# Mutating a minibinder against a Bacillota DUF86 protein

Target, a DUF86 domain-containing protein from Bacillota: MVDKQKIQAKVHSLKVSLARLQELKKLEPEEFLTKFANFDSAKYNLIVAVEAMIDICNHIISRQNLEIPATSSDSIKILTKNGILPSEYQNTFIAMVKFRNKAVHLYFEIKDEEVYQILQENLGDFDLFIEAILHYIG

Starting minibinder: NKLRKEMKELYEEALEEVKEELKERGISSLDDLFDFIDKVMPKEEREYFKKEIKKAMEDEELKERYIFAAARIAFLYAHRLNQ

The two are predicted to dock like this:
Amino acid sequence: MVDKQKIQAKVHSLKVSLARLQELKKLEPEEFLTKFANFDSAKYNLIVAVEAMIDICNHIISRQNLEIPATSSDSIKILTKNGILPSEYQNTFIAMVKFRNKAVHLYFEIKDEEVYQILQENLGDFDLFIEAILHYIG
Amino acid sequence: NKLRKEMKELYEEALEEVKEELKERGISSLDDLFDFIDKVMPKEEREYFKKEIKKAMEDEELKERYIFAAARIAFLYAHRLNQ
Repeated sequence: MVDKQKIQAKVHSLKVSLARLQELKKLEPEEFLTKFANFDSAKYNLIVAVEAMIDICNHIISRQNLEIPATSSDSIKILTKNGILPSEYQNTFIAMVKFRNKAVHLYFEIKDEEVYQILQENLGDFDLFIEAILHYIG
Repeated sequence: NKLRKEMKELYEEALEEVKEELKERGISSLDDLFDFIDKVMPKEEREYFKKEIKKAMEDEELKERYIFAAARIAFLYAHRLNQ
């Protein structure tokens, strides 16, 4: 049905990006906000991490022959509707996908303070997603 | 401190990876980069990145940053297409 090994590989890739984001989270605000290398790396790795989430969602949708999503946010809704993602976190996961869309369309205009706030407050949301996926593939 | 050094080294490694991939793909000019962006990025994103790079042309540091970021995103899309 789903390819468990492919999902595990995508989860590993997500964890690599998340580990880089956790290191960037440790930086003091002045060091993060004044160095292009730091806030650009954070933007890039956030994009990569959410891309891995979307790839996992779309793999499951395809292999389970679920509804065809019109958007990546639809992919989250479809997996929630089918009990694969917990409904209490649906809006959280949709917000992550919407941030990724904003980040690729406005890459140079996203403020480094917004990125820093995401690092401080929202990296645990990736862990919630990973836990749900690992539970699903058992 | 040690964390600052680690983050600087990661960025420098990313720069070298981008330079190597640009060379491997035969991307040696801005026109080459824009052609590549047109092949791999969705329409709205490719127009955005090309526009921003053009705006940065008179500031060498900003131009380099924008080319680096655009190339990384383009390679992300290219690797996904080969998946």

The site is mostly helical. Binder helix 1 lies against target Glu23, Lys26, Leu27, Glu31 and Phe36. Helix 3 meets the target stretch from Val104 to Phe108, while helix 4 runs past target Phe36, Tyr44 and Tyr107 toward Glu51 and Arg100.

All structures and binding changes here come from a computational model, with no experimental observation behind them. Each round mutates the reference, meaning the best design so far, and is compared with it.

## Round 1: I73V

I73V greatly reduces predicted binding. Binder Ile73, on helix 4, touches target Tyr44, Ile47 and Tyr107, whereas valine, a carbon shorter, reaches only Tyr107. The lost hydrophobic packing is the likely cost, despite a new salt bridge from binder Arg72 to target Asp40. The starting design remains the reference.

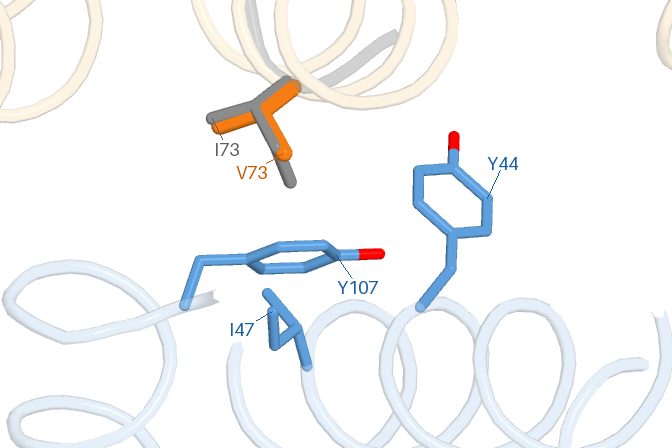
I73V beside target Tyr44, Ile47 and Tyr107, with the old side chain gray, the new one orange and target residues blue. Throughout, dashed lines are the polar contacts of just the one model drawn; the description keeps to bonds found in a majority of the models.

## Round 2: R72K and I73R

R72K with I73R is strongly disfavored by the calculation. The model cannot place this variant reliably, so its contacts are unknown. Both original residues lie against target Tyr44, and putting a charge into the hydrophobic spot at binder position 73 is a plausible problem, though the mutations cannot be separated.

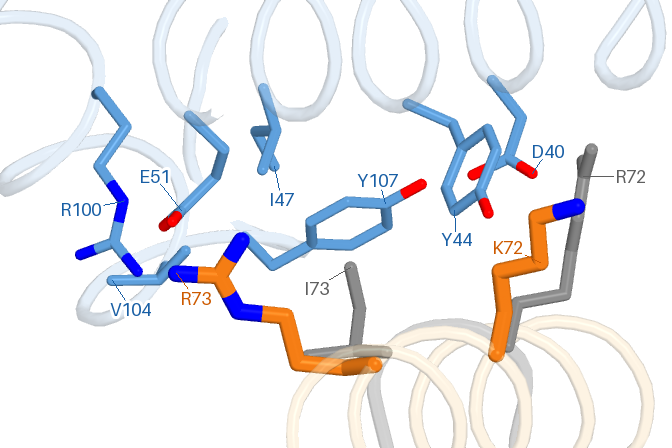
R72K and I73R laid onto the earlier pose, near target Tyr44, Ile47 and Tyr107.

## Round 3: E45N and I73Y

Together, E45N and I73Y are far inferior by the score, and the binding geometry is again uncertain. Asparagine on helix 3 removes the charge that pairs binder Glu45 with target Arg100, while tyrosine may be too bulky for the space between target Tyr44 and Tyr107. Either could contribute.

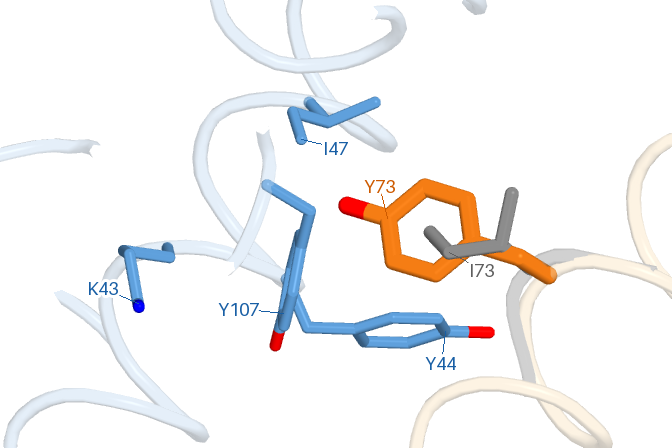
I73Y among target Lys43, Tyr44, Ile47 and Tyr107.

## Round 4: R65Q

R65Q improves predicted binding and becomes the reference. Binder position 65, on helix 4, rests on target Phe36 both before and after, so the contacts do not explain the gain. A shorter, neutral side chain may simply sit more comfortably there.

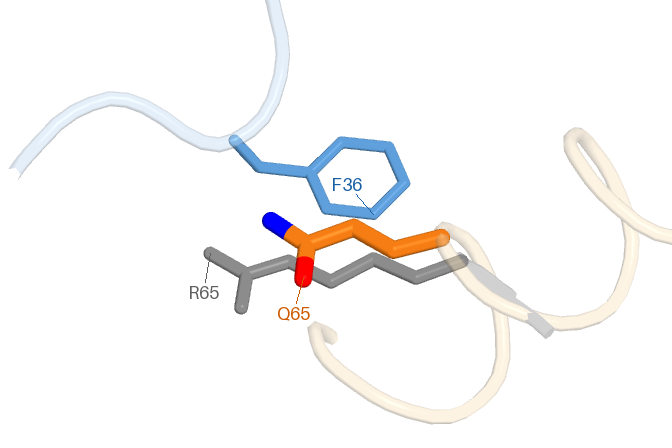
R65Q next to target Phe36.

## Round 5: E45Q and I73V

Combining E45Q with I73V is predicted to impair binding. In the new reference, binder Glu45 touches target Val104 and His105 without the earlier salt bridge. Glutamine stays against His105 and hydrogen-bonds to the Val104 backbone. Meanwhile, binder Val73 lets go of target Tyr44, and binder Leu76 loses target Val48, suggesting looser packing along helix 4.

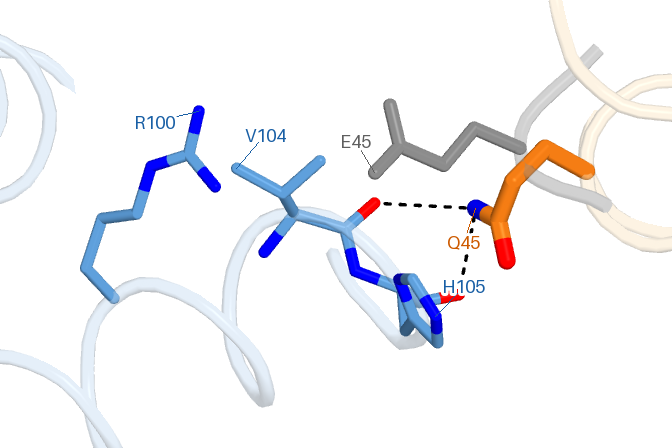
E45Q near target Arg100, Val104 and His105.

## Round 6: E45Q

E45Q alone leaves predicted binding essentially unchanged, so the reference stays. Binder Gln45 keeps target Val104 and His105 and adds a hydrogen bond to His105. The negative charge seems dispensable, which points to I73V as the main liability in round 5.

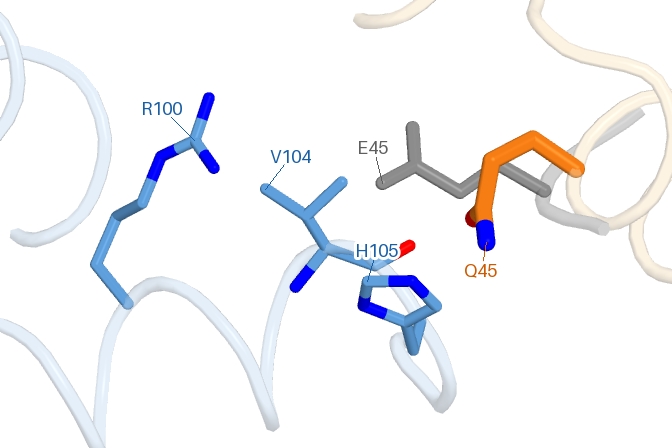
E45Q alongside target Arg100, Val104 and His105.

## Round 7: F68L

With F68L, predicted binding is sharply reduced. Binder Phe68, on helix 4, only grazes target Phe36 and Asp40, and leucine makes no consistent contact. So small a change at the interface hardly accounts for the result; the ring may help support the binder's own helices.

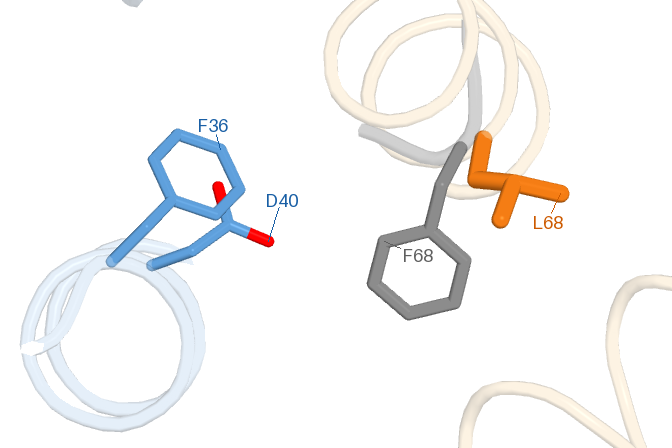
F68L near target Phe36 and Asp40.

## Round 8: R72F

The calculation strongly disfavors R72F. Binder Arg72 lies on target Tyr44, and phenylalanine extends that contact to Ile47 and Val48. Elsewhere, helix 1 picks up target Arg20 and Asp40, while binder Arg4, Glu45 and Tyr48 lose packing with target Glu31, Val104 and His105, respectively. The ring may gain its local fit by shifting the whole binder.

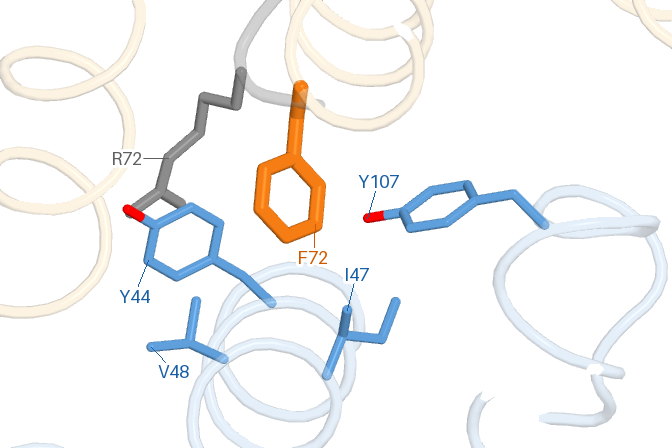
R72F with target Tyr44, Ile47, Val48 and Tyr107.

## Round 9: I73V and Y77W

I73V plus Y77W is about level with the reference by the score and is not kept. Binder Val73 again loses target Tyr44. One turn along helix 4, tryptophan trades the hydrogen bond between binder Tyr77 and target Arg100 for one to the Val104 backbone, and lies against Val104 and His105. This may offset the smaller valine, although Y77W is not tested alone.

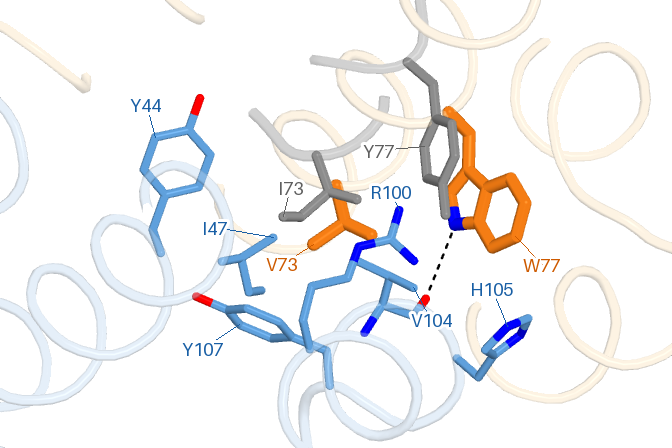
I73V and Y77W with target Tyr44, Arg100, Val104, His105 and Tyr107.

## Round 10: Y48F and F68E

Predicted binding is greatly reduced by Y48F with F68E. On helix 3, binder Phe48 still covers target His105 through Phe108 and adds Glu109, but the tyrosine's hydrogen bonds to the Tyr107 and Phe108 backbone are gone. Binder Glu68 finds no stable partner. Since replacing Phe68 is already costly in round 7, the missing hydroxyl cannot be singled out.

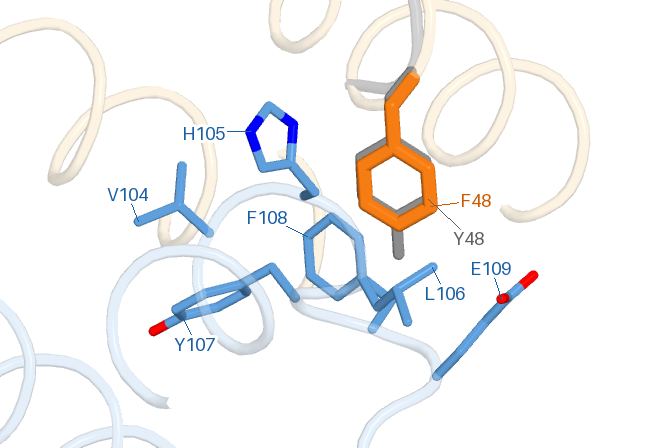
Y48F against the target stretch from Val104 to Glu109.

## Round 11: L3R and E44R

L3R and E44R leave predicted binding about the same and are not carried forward. On helix 1, binder Arg3 keeps the leucine's contacts with target Lys26 and Leu27 and forms a salt bridge with Glu23, perhaps offset by repulsion from Lys26. Binder position 44, on helix 3, touches target His105 with either charge.

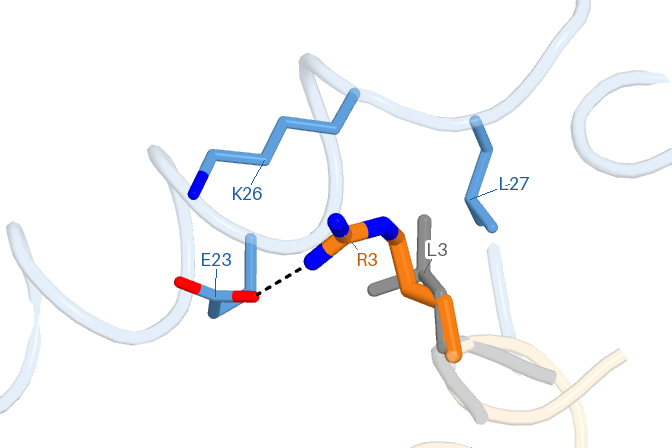
L3R beside target Glu23, Lys26 and Leu27.

## Round 12: Y66F and R72H

The Y66F and R72H variant is far inferior by the score and has no dependable modelled pose. In the reference, binder Tyr66 on helix 4 meets target Phe108, and Arg72 meets target Tyr44. Histidine lacks arginine's reach and reliable charge, but the lost hydroxyl at position 66 could also matter.

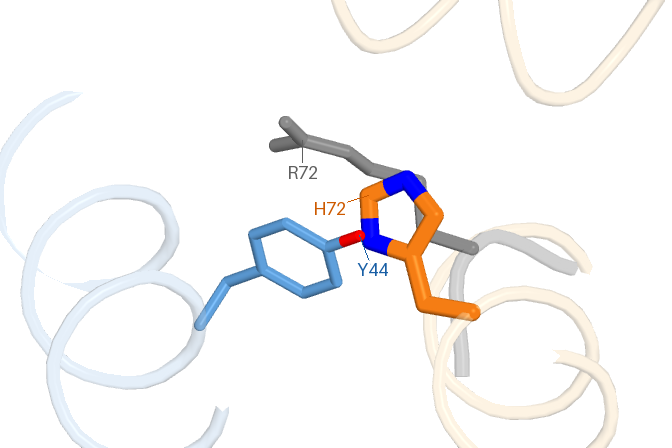
R72H next to target Tyr44.

## Round 13: Y11R and A69Y

Y11R with A69Y is predicted to impair binding severely, and the model settles on no convincing arrangement. Arginine replaces the helix 1 ring that covers target Phe36 and Ala37. Binder Ala69, on helix 4, sits against target Tyr107 and Phe108, where a tyrosine may not fit. Their separate effects are unknown.

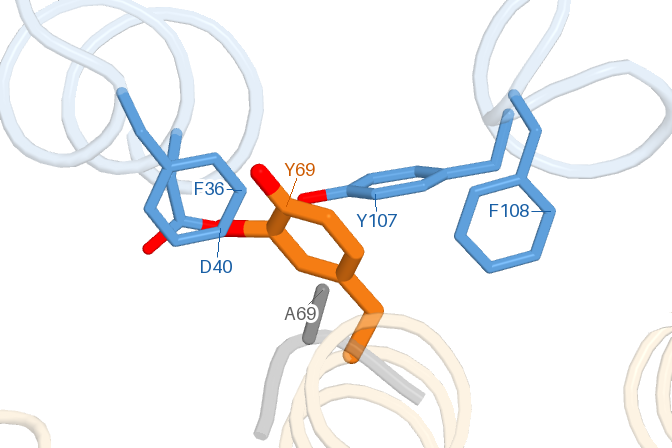
A69Y among target Phe36, Asp40, Tyr107 and Phe108.

## Round 14: L3F and Y77D

L3F together with Y77D is heavily disfavored by the calculation. Binder Phe3 retains target Lys26 and Leu27 and adds Glu23. Binder Asp77 gives up the tyrosine's hydrogen bond to target Arg100 and brings a negative charge near target Glu51. That repulsion looks the likelier cause, even though binder Arg80 gains a salt bridge to target Asp55.

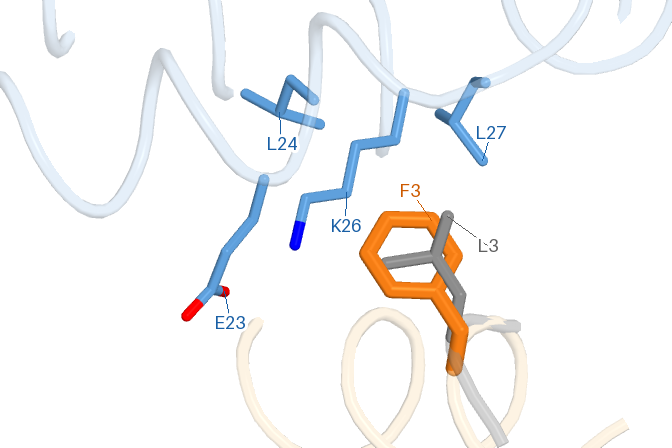
L3F with target Glu23, Leu24, Lys26 and Leu27.

## Round 15: F49Y and I73V

F49Y with I73V is superior by the score, and both mutations enter the reference. On helix 3, binder Tyr49 keeps the ring's contacts with target Tyr107 and Phe108 and adds a hydrogen bond to the Val104 backbone. Binder Leu10 also gains target Arg20. Valine at position 73 loses target Tyr44 as before, so the new hydroxyl is the more plausible source of the gain, though F49Y is not isolated.

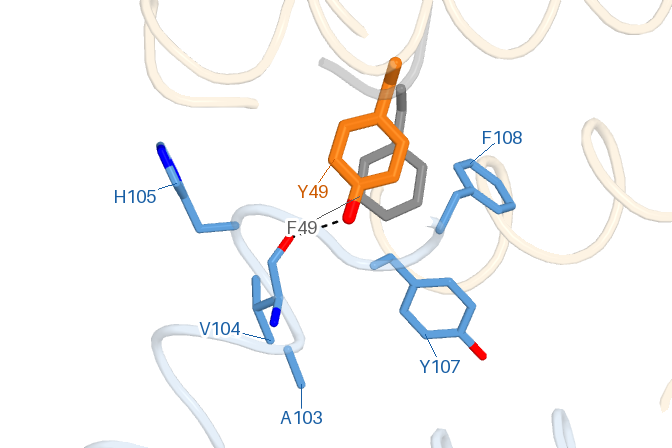
F49Y near target Val104, His105, Tyr107 and Phe108.

## Round 16: Y66V and R72Q

Y66V and R72Q reduce predicted binding. Binder Val66 still touches target Phe108, and binder Gln72 stays on target Tyr44 while adding a hydrogen bond to Asp40. The contacts offer no clear explanation, though both side chains are smaller and may cover the aromatic rings less fully.

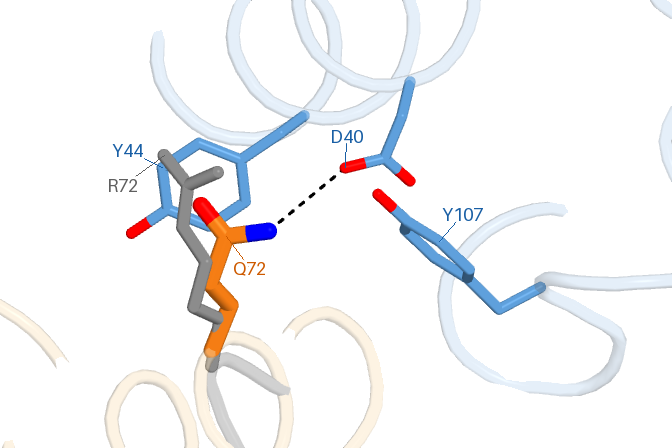
R72Q with target Asp40, Tyr44 and Tyr107.

## Round 17: R4V and E45Q

Predicted binding is improved by R4V with E45Q, and this variant becomes the reference. On helix 1, binder Val4 still touches target Glu31 but gives up the salt bridge, and binder Gln45 stays on target His105. Binder Tyr49 gains His105 and a hydrogen bond to the Tyr107 backbone, while binder Glu52 no longer sits near the like-charged target Glu109. These indirect shifts may explain the gain. E45Q alone is neutral in round 6, but on a different reference, so R4V cannot take sole credit.

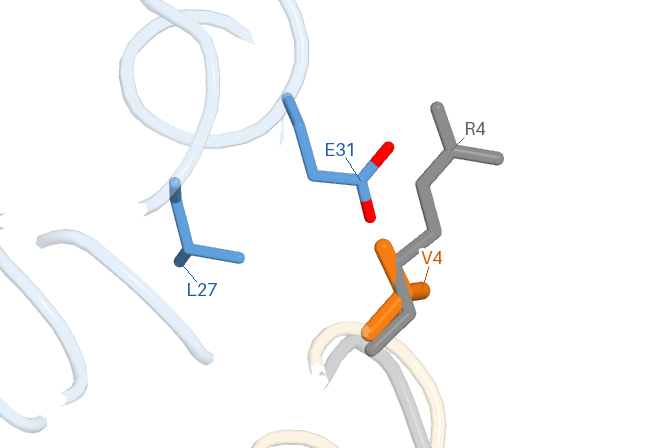
R4V beside target Leu27 and Glu31.

## Round 18: R80Q

R80Q makes no appreciable difference to predicted binding and is not kept. Binder Arg80, on helix 4, pairs with target Glu51 but also lies near the positive Arg100, whereas glutamine only brushes both. Losing an attraction and a repulsion together may roughly cancel out.

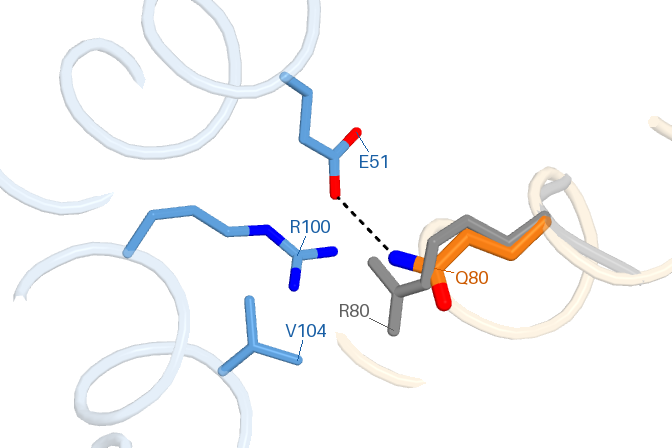
R80Q near target Glu51, Arg100 and Val104.

## Round 19: Q45D

With Q45D, predicted binding is about unchanged, and glutamine stays. Binder Asp45 keeps the contact with target His105 and adds a hydrogen bond to it, as does binder Tyr77. As in round 6, extra bonding to this histidine brings no clear benefit.

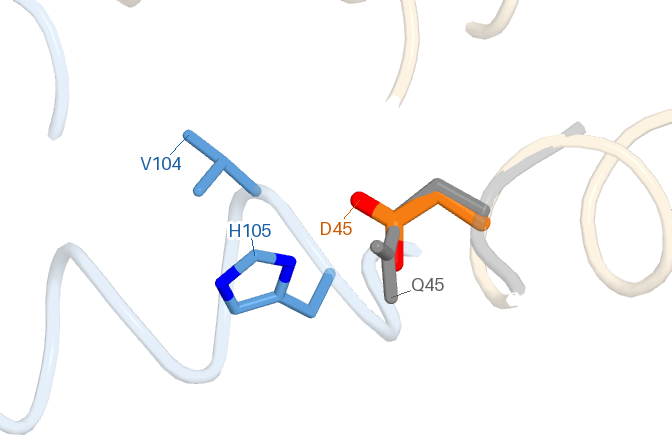
Q45D next to target Val104 and His105.

## The final design

The best design is the round 17 variant, which carries R4V, E45Q, F49Y, R65Q and I73V. It is far superior to the starting design by the score, and its interface is modelled with confidence.

Final minibinder: NKLVKEMKELYEEALEEVKEELKERGISSLDDLFDFIDKVMPKEQREYYKKEIKKAMEDEELKEQYIFAAARVAFLYAHRLNQ

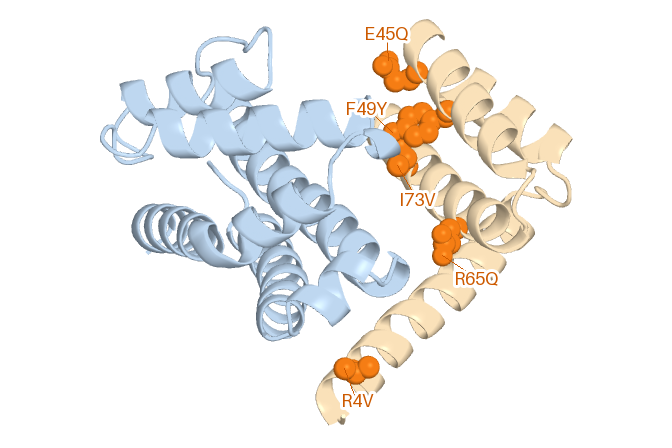
The final complex, with the target pale blue, the binder pale orange and side chains that differ from the start as orange spheres.

## What this target wants

The predictions favor aromatic packing combined with backbone hydrogen bonds along target Val104 to Glu109. Binder Tyr48 and Tyr49 supply both, and Tyr66 and the small Ala69 help cover target Phe108. On helix 1, the favored design keeps hydrophobic Leu3 and Met7 against target Leu27, and Tyr11 over target Phe36 and Ala37.

Helix 4 looks the least forgiving. The calculations favor keeping binder Arg72 on target Tyr44, since every variant replacing it is inferior, and keeping Phe68 despite its marginal contact. Binder position 73 appears to suit a branched hydrophobic residue, with valine tolerated only alongside F49Y or Y77W. Neutral glutamine is favored over arginine at position 65, and position 77 accommodates tyrosine or, paired with Val73, tryptophan.

The predictions argue against bulk at binder position 69, arginine or tyrosine at 73, and an acid at 77 near target Glu51, although each appears only in a double mutant. Charge seems negotiable at binder positions 3, 4, 44, 45 and 80, and an added salt bridge or hydrogen bond does not by itself mean better predicted binding.